# Shaping a minibinder against a halobacterial SRPBCC family protein

Target sequence: MSDDDPTDVAEGGRLDRTTIQTLGRRAETHPLVDSWRFAPDRLSPRSLVISLESTPYPDAVDTARIDVHWFVTGDCYIHYVEKRGGSPFQCRWDRHPKTDTPRSHFHPPPDASGVEPSPLDDHHLEMLFAVLDWVTERVERLHDESSRSG

Starting binder sequence: MRRFRNYHEALRYYLRLAGRLSRPEPVSPELKAEILRAFRVAKRLGRNLPEEHARYFERYARILERAMR

Predicted structure:
Amino acid sequence: MSDDDPTDVAEGGRLDRTTIQTLGRRAETHPLVDSWRFAPDRLSPRSLVISLESTPYPDAVDTARIDVHWFVTGDCYIHYVEKRGGSPFQCRWDRHPKTDTPRSHFHPPPDASGVEPSPLDDHHLEMLFAVLDWVTERVERLHDESSRSG
Amino acid sequence: MRRFRNYHEALRYYLRLAGRLSRPEPVSPELKAEILRAFRVAKRLGRNLPEEHARYFERYARILERAMR
Repeated sequence: MSDDDPTDVAEGGRLDRTTIQTLGRRAETHPLVDSWRFAPDRLSPRSLVISLESTPYPDAVDTARIDVHWFVTGDCYIHYVEKRGGSPFQCRWDRHPKTDTPRSHFHPPPDASGVEPSPLDDHHLEMLFAVLDWVTERVERLHDESSRSG
Repeated sequence: MRRFRNYHEALRYYLRLAGRLSRPEPVSPELKAEILRAFRVAKRLGRNLPEEHARYFERYARILERAMR
């Protein structure tokens, strides 16, 4: 266990701090975004956490966030988590720009257990904007479905 | 320009337009005006909703003021 974790993190897990800082600063002006922070902290960040505003969501949704991991290799994971009374509703976009066969995948909601091809394979700002557009549509769908959410 | 019949319609329209402010492309004066109109309509239609809705609009009024400079 420990051999795989430290080696993988040290070689393939170096954070692209400039990219995630740019993403955070750009996200904070979006009307769905409450705040952003580095996790676990600003001194040794491993990810960007974008906390989303609860007001646009129906009352059944307690909180929602986007977690972003972006590495100097170009690998990234963007994870949407929406917490409700029961199991969380979540999905994830992954990108692995390997030399031979670049791969971009979407792990669809509600539990991110499946996999589909993803069109998200572009500049980091375009990926952020695409995910925020998806969240906007998610909020719209929630209100359209909402005999329970009002 | 569409009329909004309820809070959710106005809020959804506002959210779709205002997301453009986070992007690097310049926003035309016409789009800025439309964003402000949708914001004001959503704020007015949601005026009687719980207090957290009022705080959301107060926060975003300041953000919009800065973005529109």

The target is an SRPBCC family protein from Halobacteria, or possibly one domain of it. The site includes a loop around P31, the helix leading into it at T29, a second loop carrying E53, T55 and P56, and a helical face running from E126 to H143. The 69-residue binder meets it with helix 1, the loop that follows, and helix 3.

All structures and binding effects here are computed predictions, and none of these binders has been made or tested. Each step makes one substitution in the incumbent, the best design so far.

## Helix 1 and the target's prolines and histidine

Step 1 changes L to V at position 15, in binder helix 1, and predicted binding is much stronger. Leucine rests against target P31 and L32, while valine keeps both and also meets P56. The shorter hydrophobic side chain may let the helix settle more closely against the two loops. V15 is carried forward.

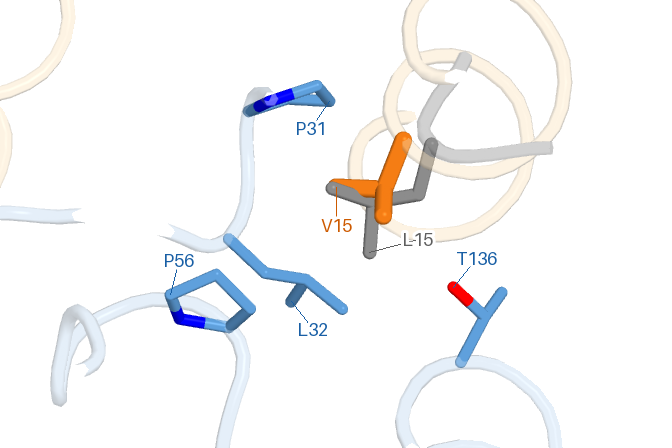
L to V at position 15 with target P31, L32, P56 and T136, showing the old side chain in gray, the new one in orange and target residues in blue. Each close-up shows one of several predicted models, with close polar atoms joined by dashes; only those that persist from model to model count as bonds in the text.

Step 2, H to Q at position 8, earlier in the same helix, leaves predicted binding about the same. Both side chains lie against target H143, and glutamine adds a hydrogen bond to it. That bond may do little more than replace one with water. The incumbent keeps H8.

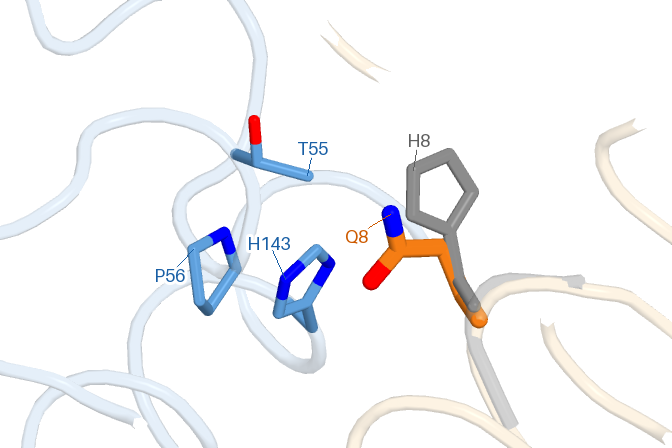
H to Q at position 8, with target T55, P56 and H143.

## Around the target's loops and out to H143

Step 3 substitutes A to L at position 67, near the end of helix 3, and is predicted to strengthen binding. Alanine has no lasting contact with the target, whereas leucine reaches T29. Binder S22 also gains hydrogen bonds to target T29 and the H30 backbone, so the benefit may combine direct packing with better seating nearby. L67 joins the incumbent.

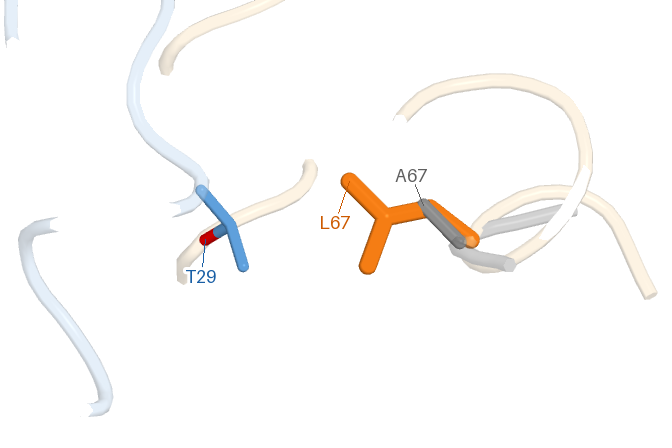
A to L at position 67, with target T29.

In step 4, L to K at position 67 brings a predicted loss. Lysine still touches target T29, so reaching that residue is apparently not enough. Leucine's branched, nonpolar end probably suits the threonine methyl group better than a flexible, charged chain does. L67 stays.

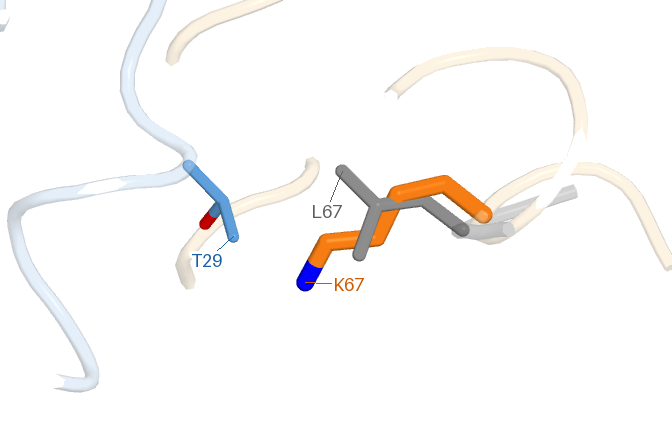
L to K at position 67, with target T29.

Step 5, Y to F at position 56 in helix 3, is predicted to weaken binding greatly. The ring still lies against target E53, T55 and P56, but without the hydroxyl its hydrogen bond to the P31 backbone disappears. Binder R59 also loses its bond to the target E28 backbone. Although binder Y60 picks up a bond to P31, this seems a poor replacement. Y56 is retained.

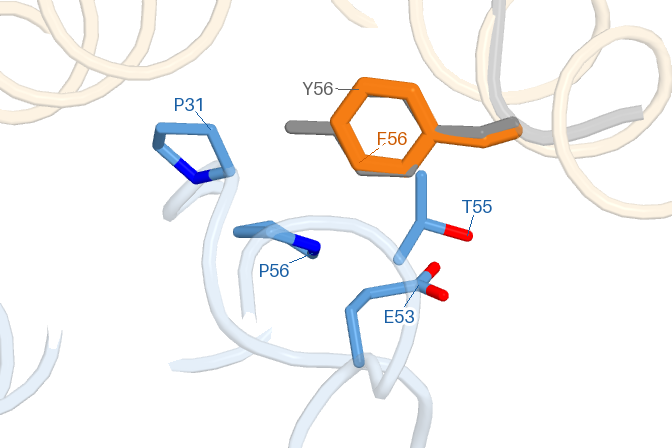
Y to F at position 56, with target P31, E53, T55 and P56.

Step 6 returns to helix 1 with H to N at position 8, and predicted binding is essentially unchanged. The smaller amide leans on target H143 as histidine does, suggesting that this contact needs no ring. The incumbent stands.

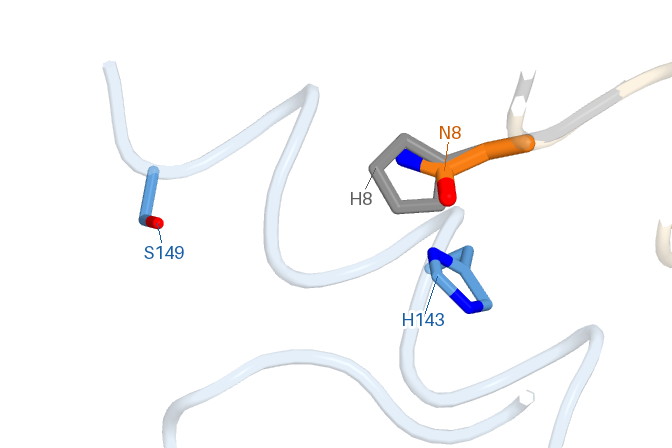
H to N at position 8, with target H143 and S149.

## The target-facing side of helix 3

With Y to Q at position 60, the step 7 design is expected to be a stronger binder. Tyrosine hydrogen-bonds to the backbone of target H30 and V33 and touches H30, P31 and E53, while glutamine keeps only the P31 contact. Elsewhere, binder S22 gains a bond to the target T29 backbone, and binder Y14 leaves P31. Removing the bulky ring may let the loop fit more comfortably, though the contacts alone do not explain the gain. Q60 is carried forward.

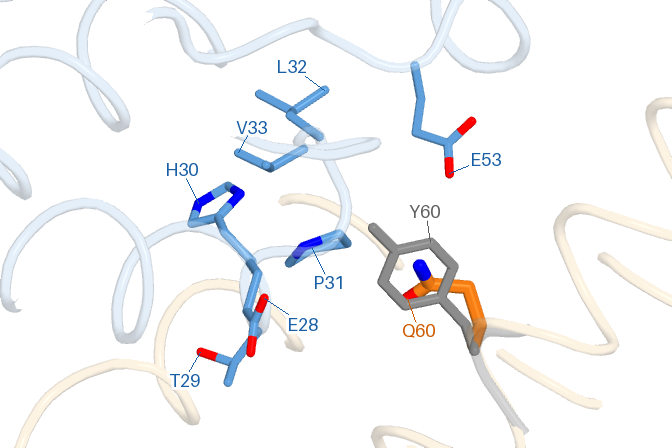
Y to Q at position 60, with target E28 through V33 and E53.

Step 8 makes the substitution E to D at position 52, with no appreciable change in predicted binding. Either acidic side chain only grazes target T55, so shortening it probably disturbs little. Binder R12 loses its hydrogen bond to target H143 at no evident cost. E52 remains.

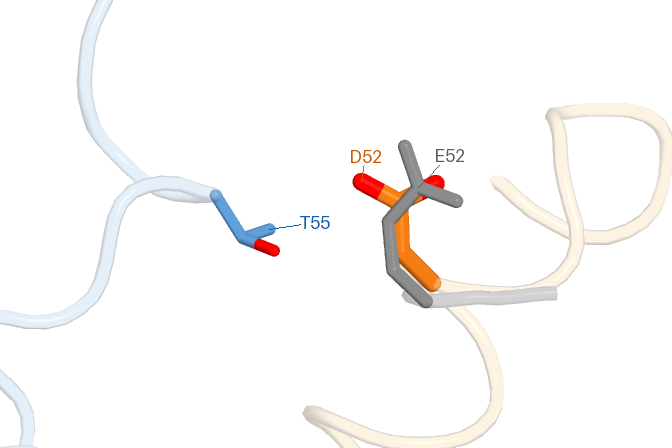
E to D at position 52, with target T55.

In step 9, R to N at position 59 leaves predicted binding roughly level. Arginine hydrogen-bonds to the backbone of target E28, V33 and D34 and forms a salt bridge with E53, whereas asparagine merely brushes E53. The contacts do not explain why losing so much costs so little, although holding a long, charged side chain in place has its own price. The incumbent keeps R59.

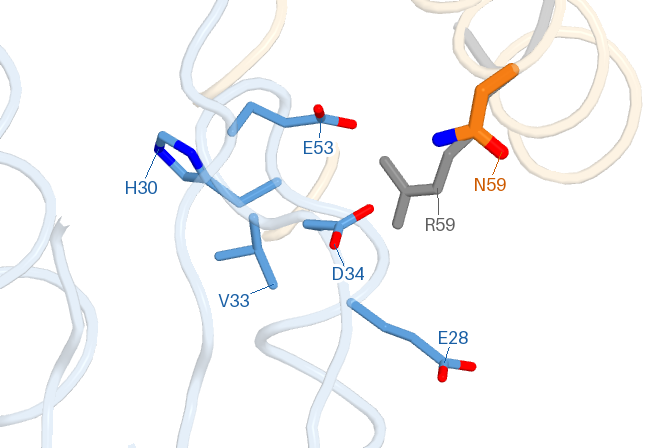
R to N at position 59, with target E28, H30, V33, D34 and E53.

Step 10, R to E at position 66, is predicted to make little difference to binding. Arginine skims target E28 and T29, and glutamate has no persistent partner. Tolerance of a charge reversal suggests that this position lies at the margin of the site. R66 stays.

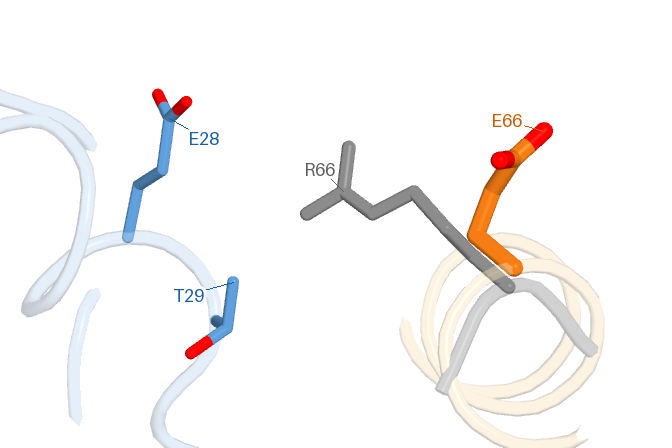
R to E at position 66, with target E28 and T29.

## Helix 1 and the loop that follows it

Step 11 changes R to M at position 23, in the binder loop, and is predicted to diminish binding. Methionine preserves the contact with target F129, and its backbone bonds to target R26, but the salt bridge to D133 is gone. Binder P24 also leaves F129, and binder R16 loses its salt bridge to target E137. Arginine probably suits this spot by offering both a hydrocarbon stem to the ring and a positive charge to the acid. R23 is retained.

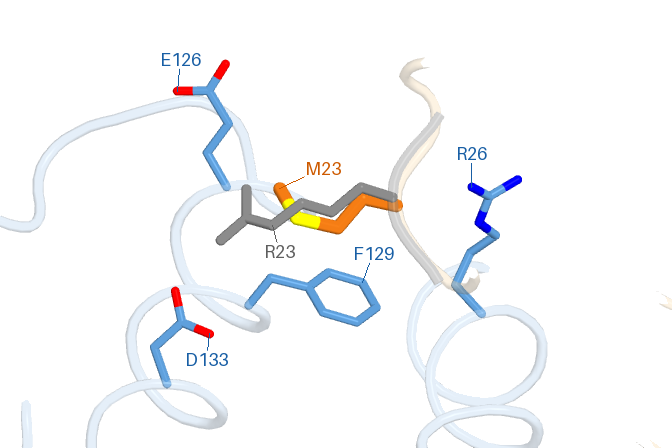
R to M at position 23, with target R26, E126, F129 and D133.

Step 12, A to M at position 18 in helix 1, gives a large predicted loss. Both residues touch target P31, but with methionine, binder S22 loses its hydrogen bonds to target T29, and binder R16 its bridge to target E137. The longer side chain plausibly props the helix away from the loop. A18 stays.

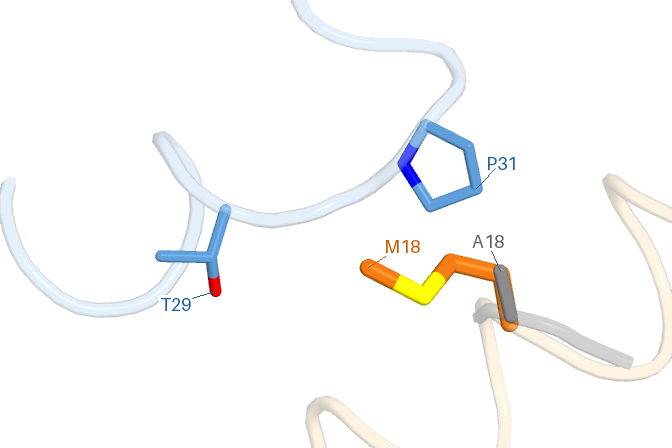
A to M at position 18, with target T29 and P31.

After H to E at position 8 in step 13, predicted binding is much as before. Glutamate keeps the contact with target H143 and adds a hydrogen bond, while binder R12 trades its own bond to H143 for a salt bridge with target D144. These polar pairings appear roughly interchangeable, and the incumbent is unchanged.

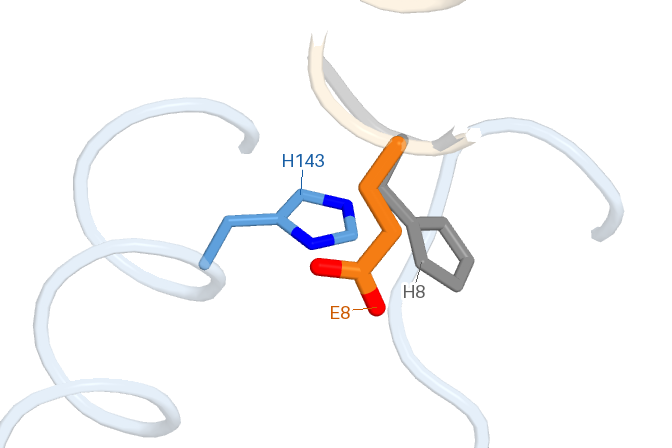
H to E at position 8, with target H143.

Step 14 introduces A to Y at position 18, and predicted binding is far weaker. Tyrosine maintains contact with target P31 and adds a hydrogen bond to the T29 backbone, but binder S22 loses its bonds to T29 and H30. Methionine and tyrosine differ chemically yet both disrupt S22, which points to size as the shared problem. The incumbent keeps alanine.

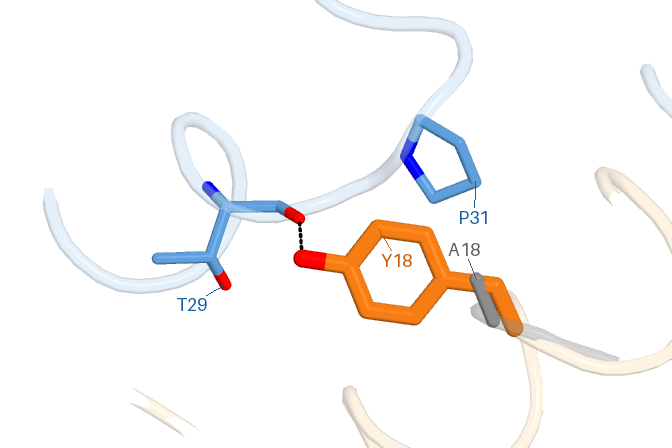
A to Y at position 18, with target T29 and P31.

## Helix 3 and the target's E53 to P56 loop

Step 15, H to Q at position 53 of the binder, has little effect on predicted binding. Histidine sits against target T55, which glutamine hardly reaches. Binder E52 gains a hydrogen bond to target S54, while binder L11 loses touch with target P56. These shifts may be minor or may offset each other. H53 remains.

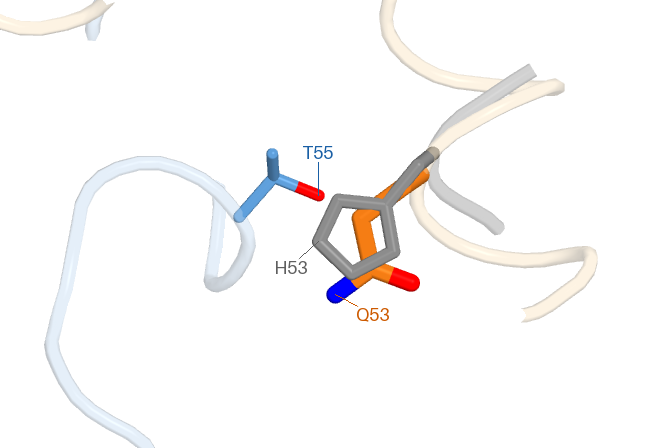
H to Q at position 53, with target T55.

Step 16 makes the substitution Y to D at position 56, and the design is expected to be a much weaker binder. Aspartate hydrogen-bonds to target T55, but gives up the ring's packing against T55 and P56 and puts a negative charge near target E53. Binder L11 and V15 also lose contacts with that loop. As with phenylalanine, the bond to the target P31 backbone passes to binder position 60 without rescuing the design. Both results suggest that tyrosine's own hydrogen bond matters, and Y56 stays.

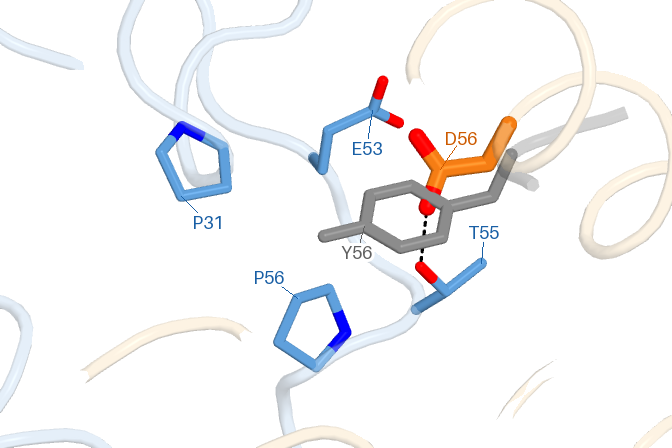
Y to D at position 56, with target P31, E53, T55 and P56.

In step 17, R to E at position 59 brings neither a clear predicted gain nor a loss. Arginine's backbone hydrogen bonds and its salt bridge to target E53 vanish, and glutamate finds no stable partner. Together with the asparagine result, this suggests that the arginine network contributes little overall. The incumbent stands.

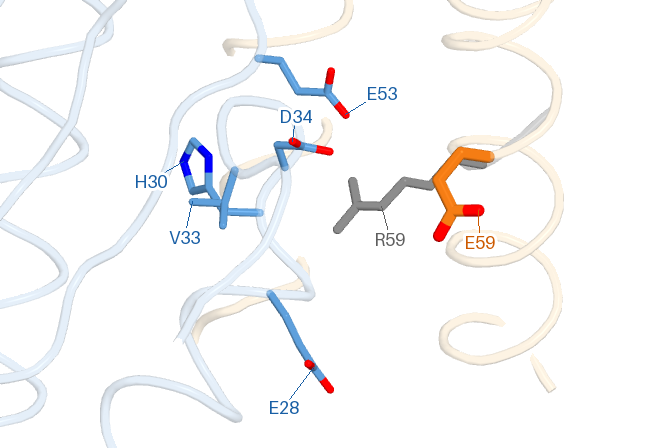
R to E at position 59, with target E28, H30, V33, D34 and E53.

## The whole interface

The best design overall is: MRRFRNYHEALRYYVRLAGRLSRPEPVSPELKAEILRAFRVAKRLGRNLPEEHARYFERQARILERLMR

It carries L to V at position 15, Y to Q at position 60 and A to L at position 67. Its modelled interface is confident, and predicted binding is much stronger than for the starting design.

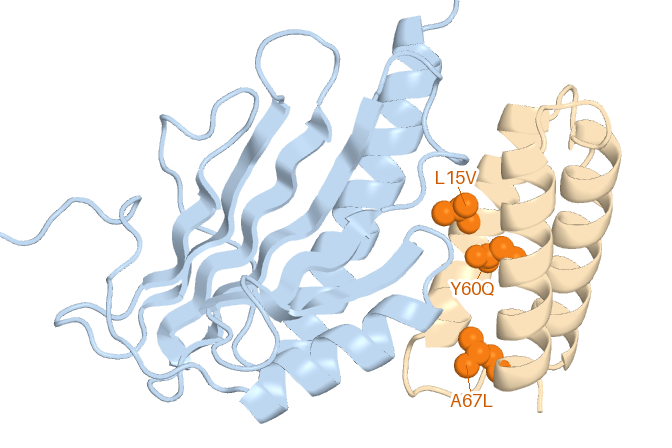
The final complex, with the target in pale blue, the binder in pale orange and the side chains that differ from the start as orange spheres.

The predictions favor a binder that fits closely around the target's P31 loop. On helix 1, that means compact side chains, valine at 15 and alanine at 18, with S22 placed to hydrogen-bond to target T29 and H30. On helix 3, they favor tyrosine at 56 to link the two target loops, glutamine over tyrosine at 60, and nonpolar leucine at 67 against target T29. In the binder loop, they prefer arginine at 23, which meets both F129 and D133 of the target.

Binder positions 8, 52, 53, 59 and 66 tolerate the substitutions tried, even where contacts are lost. The changes to avoid, according to the predictions, are adding bulk at 18, removing the hydroxyl or the whole ring at 56, giving up the positive charge at 23, and placing lysine at 67.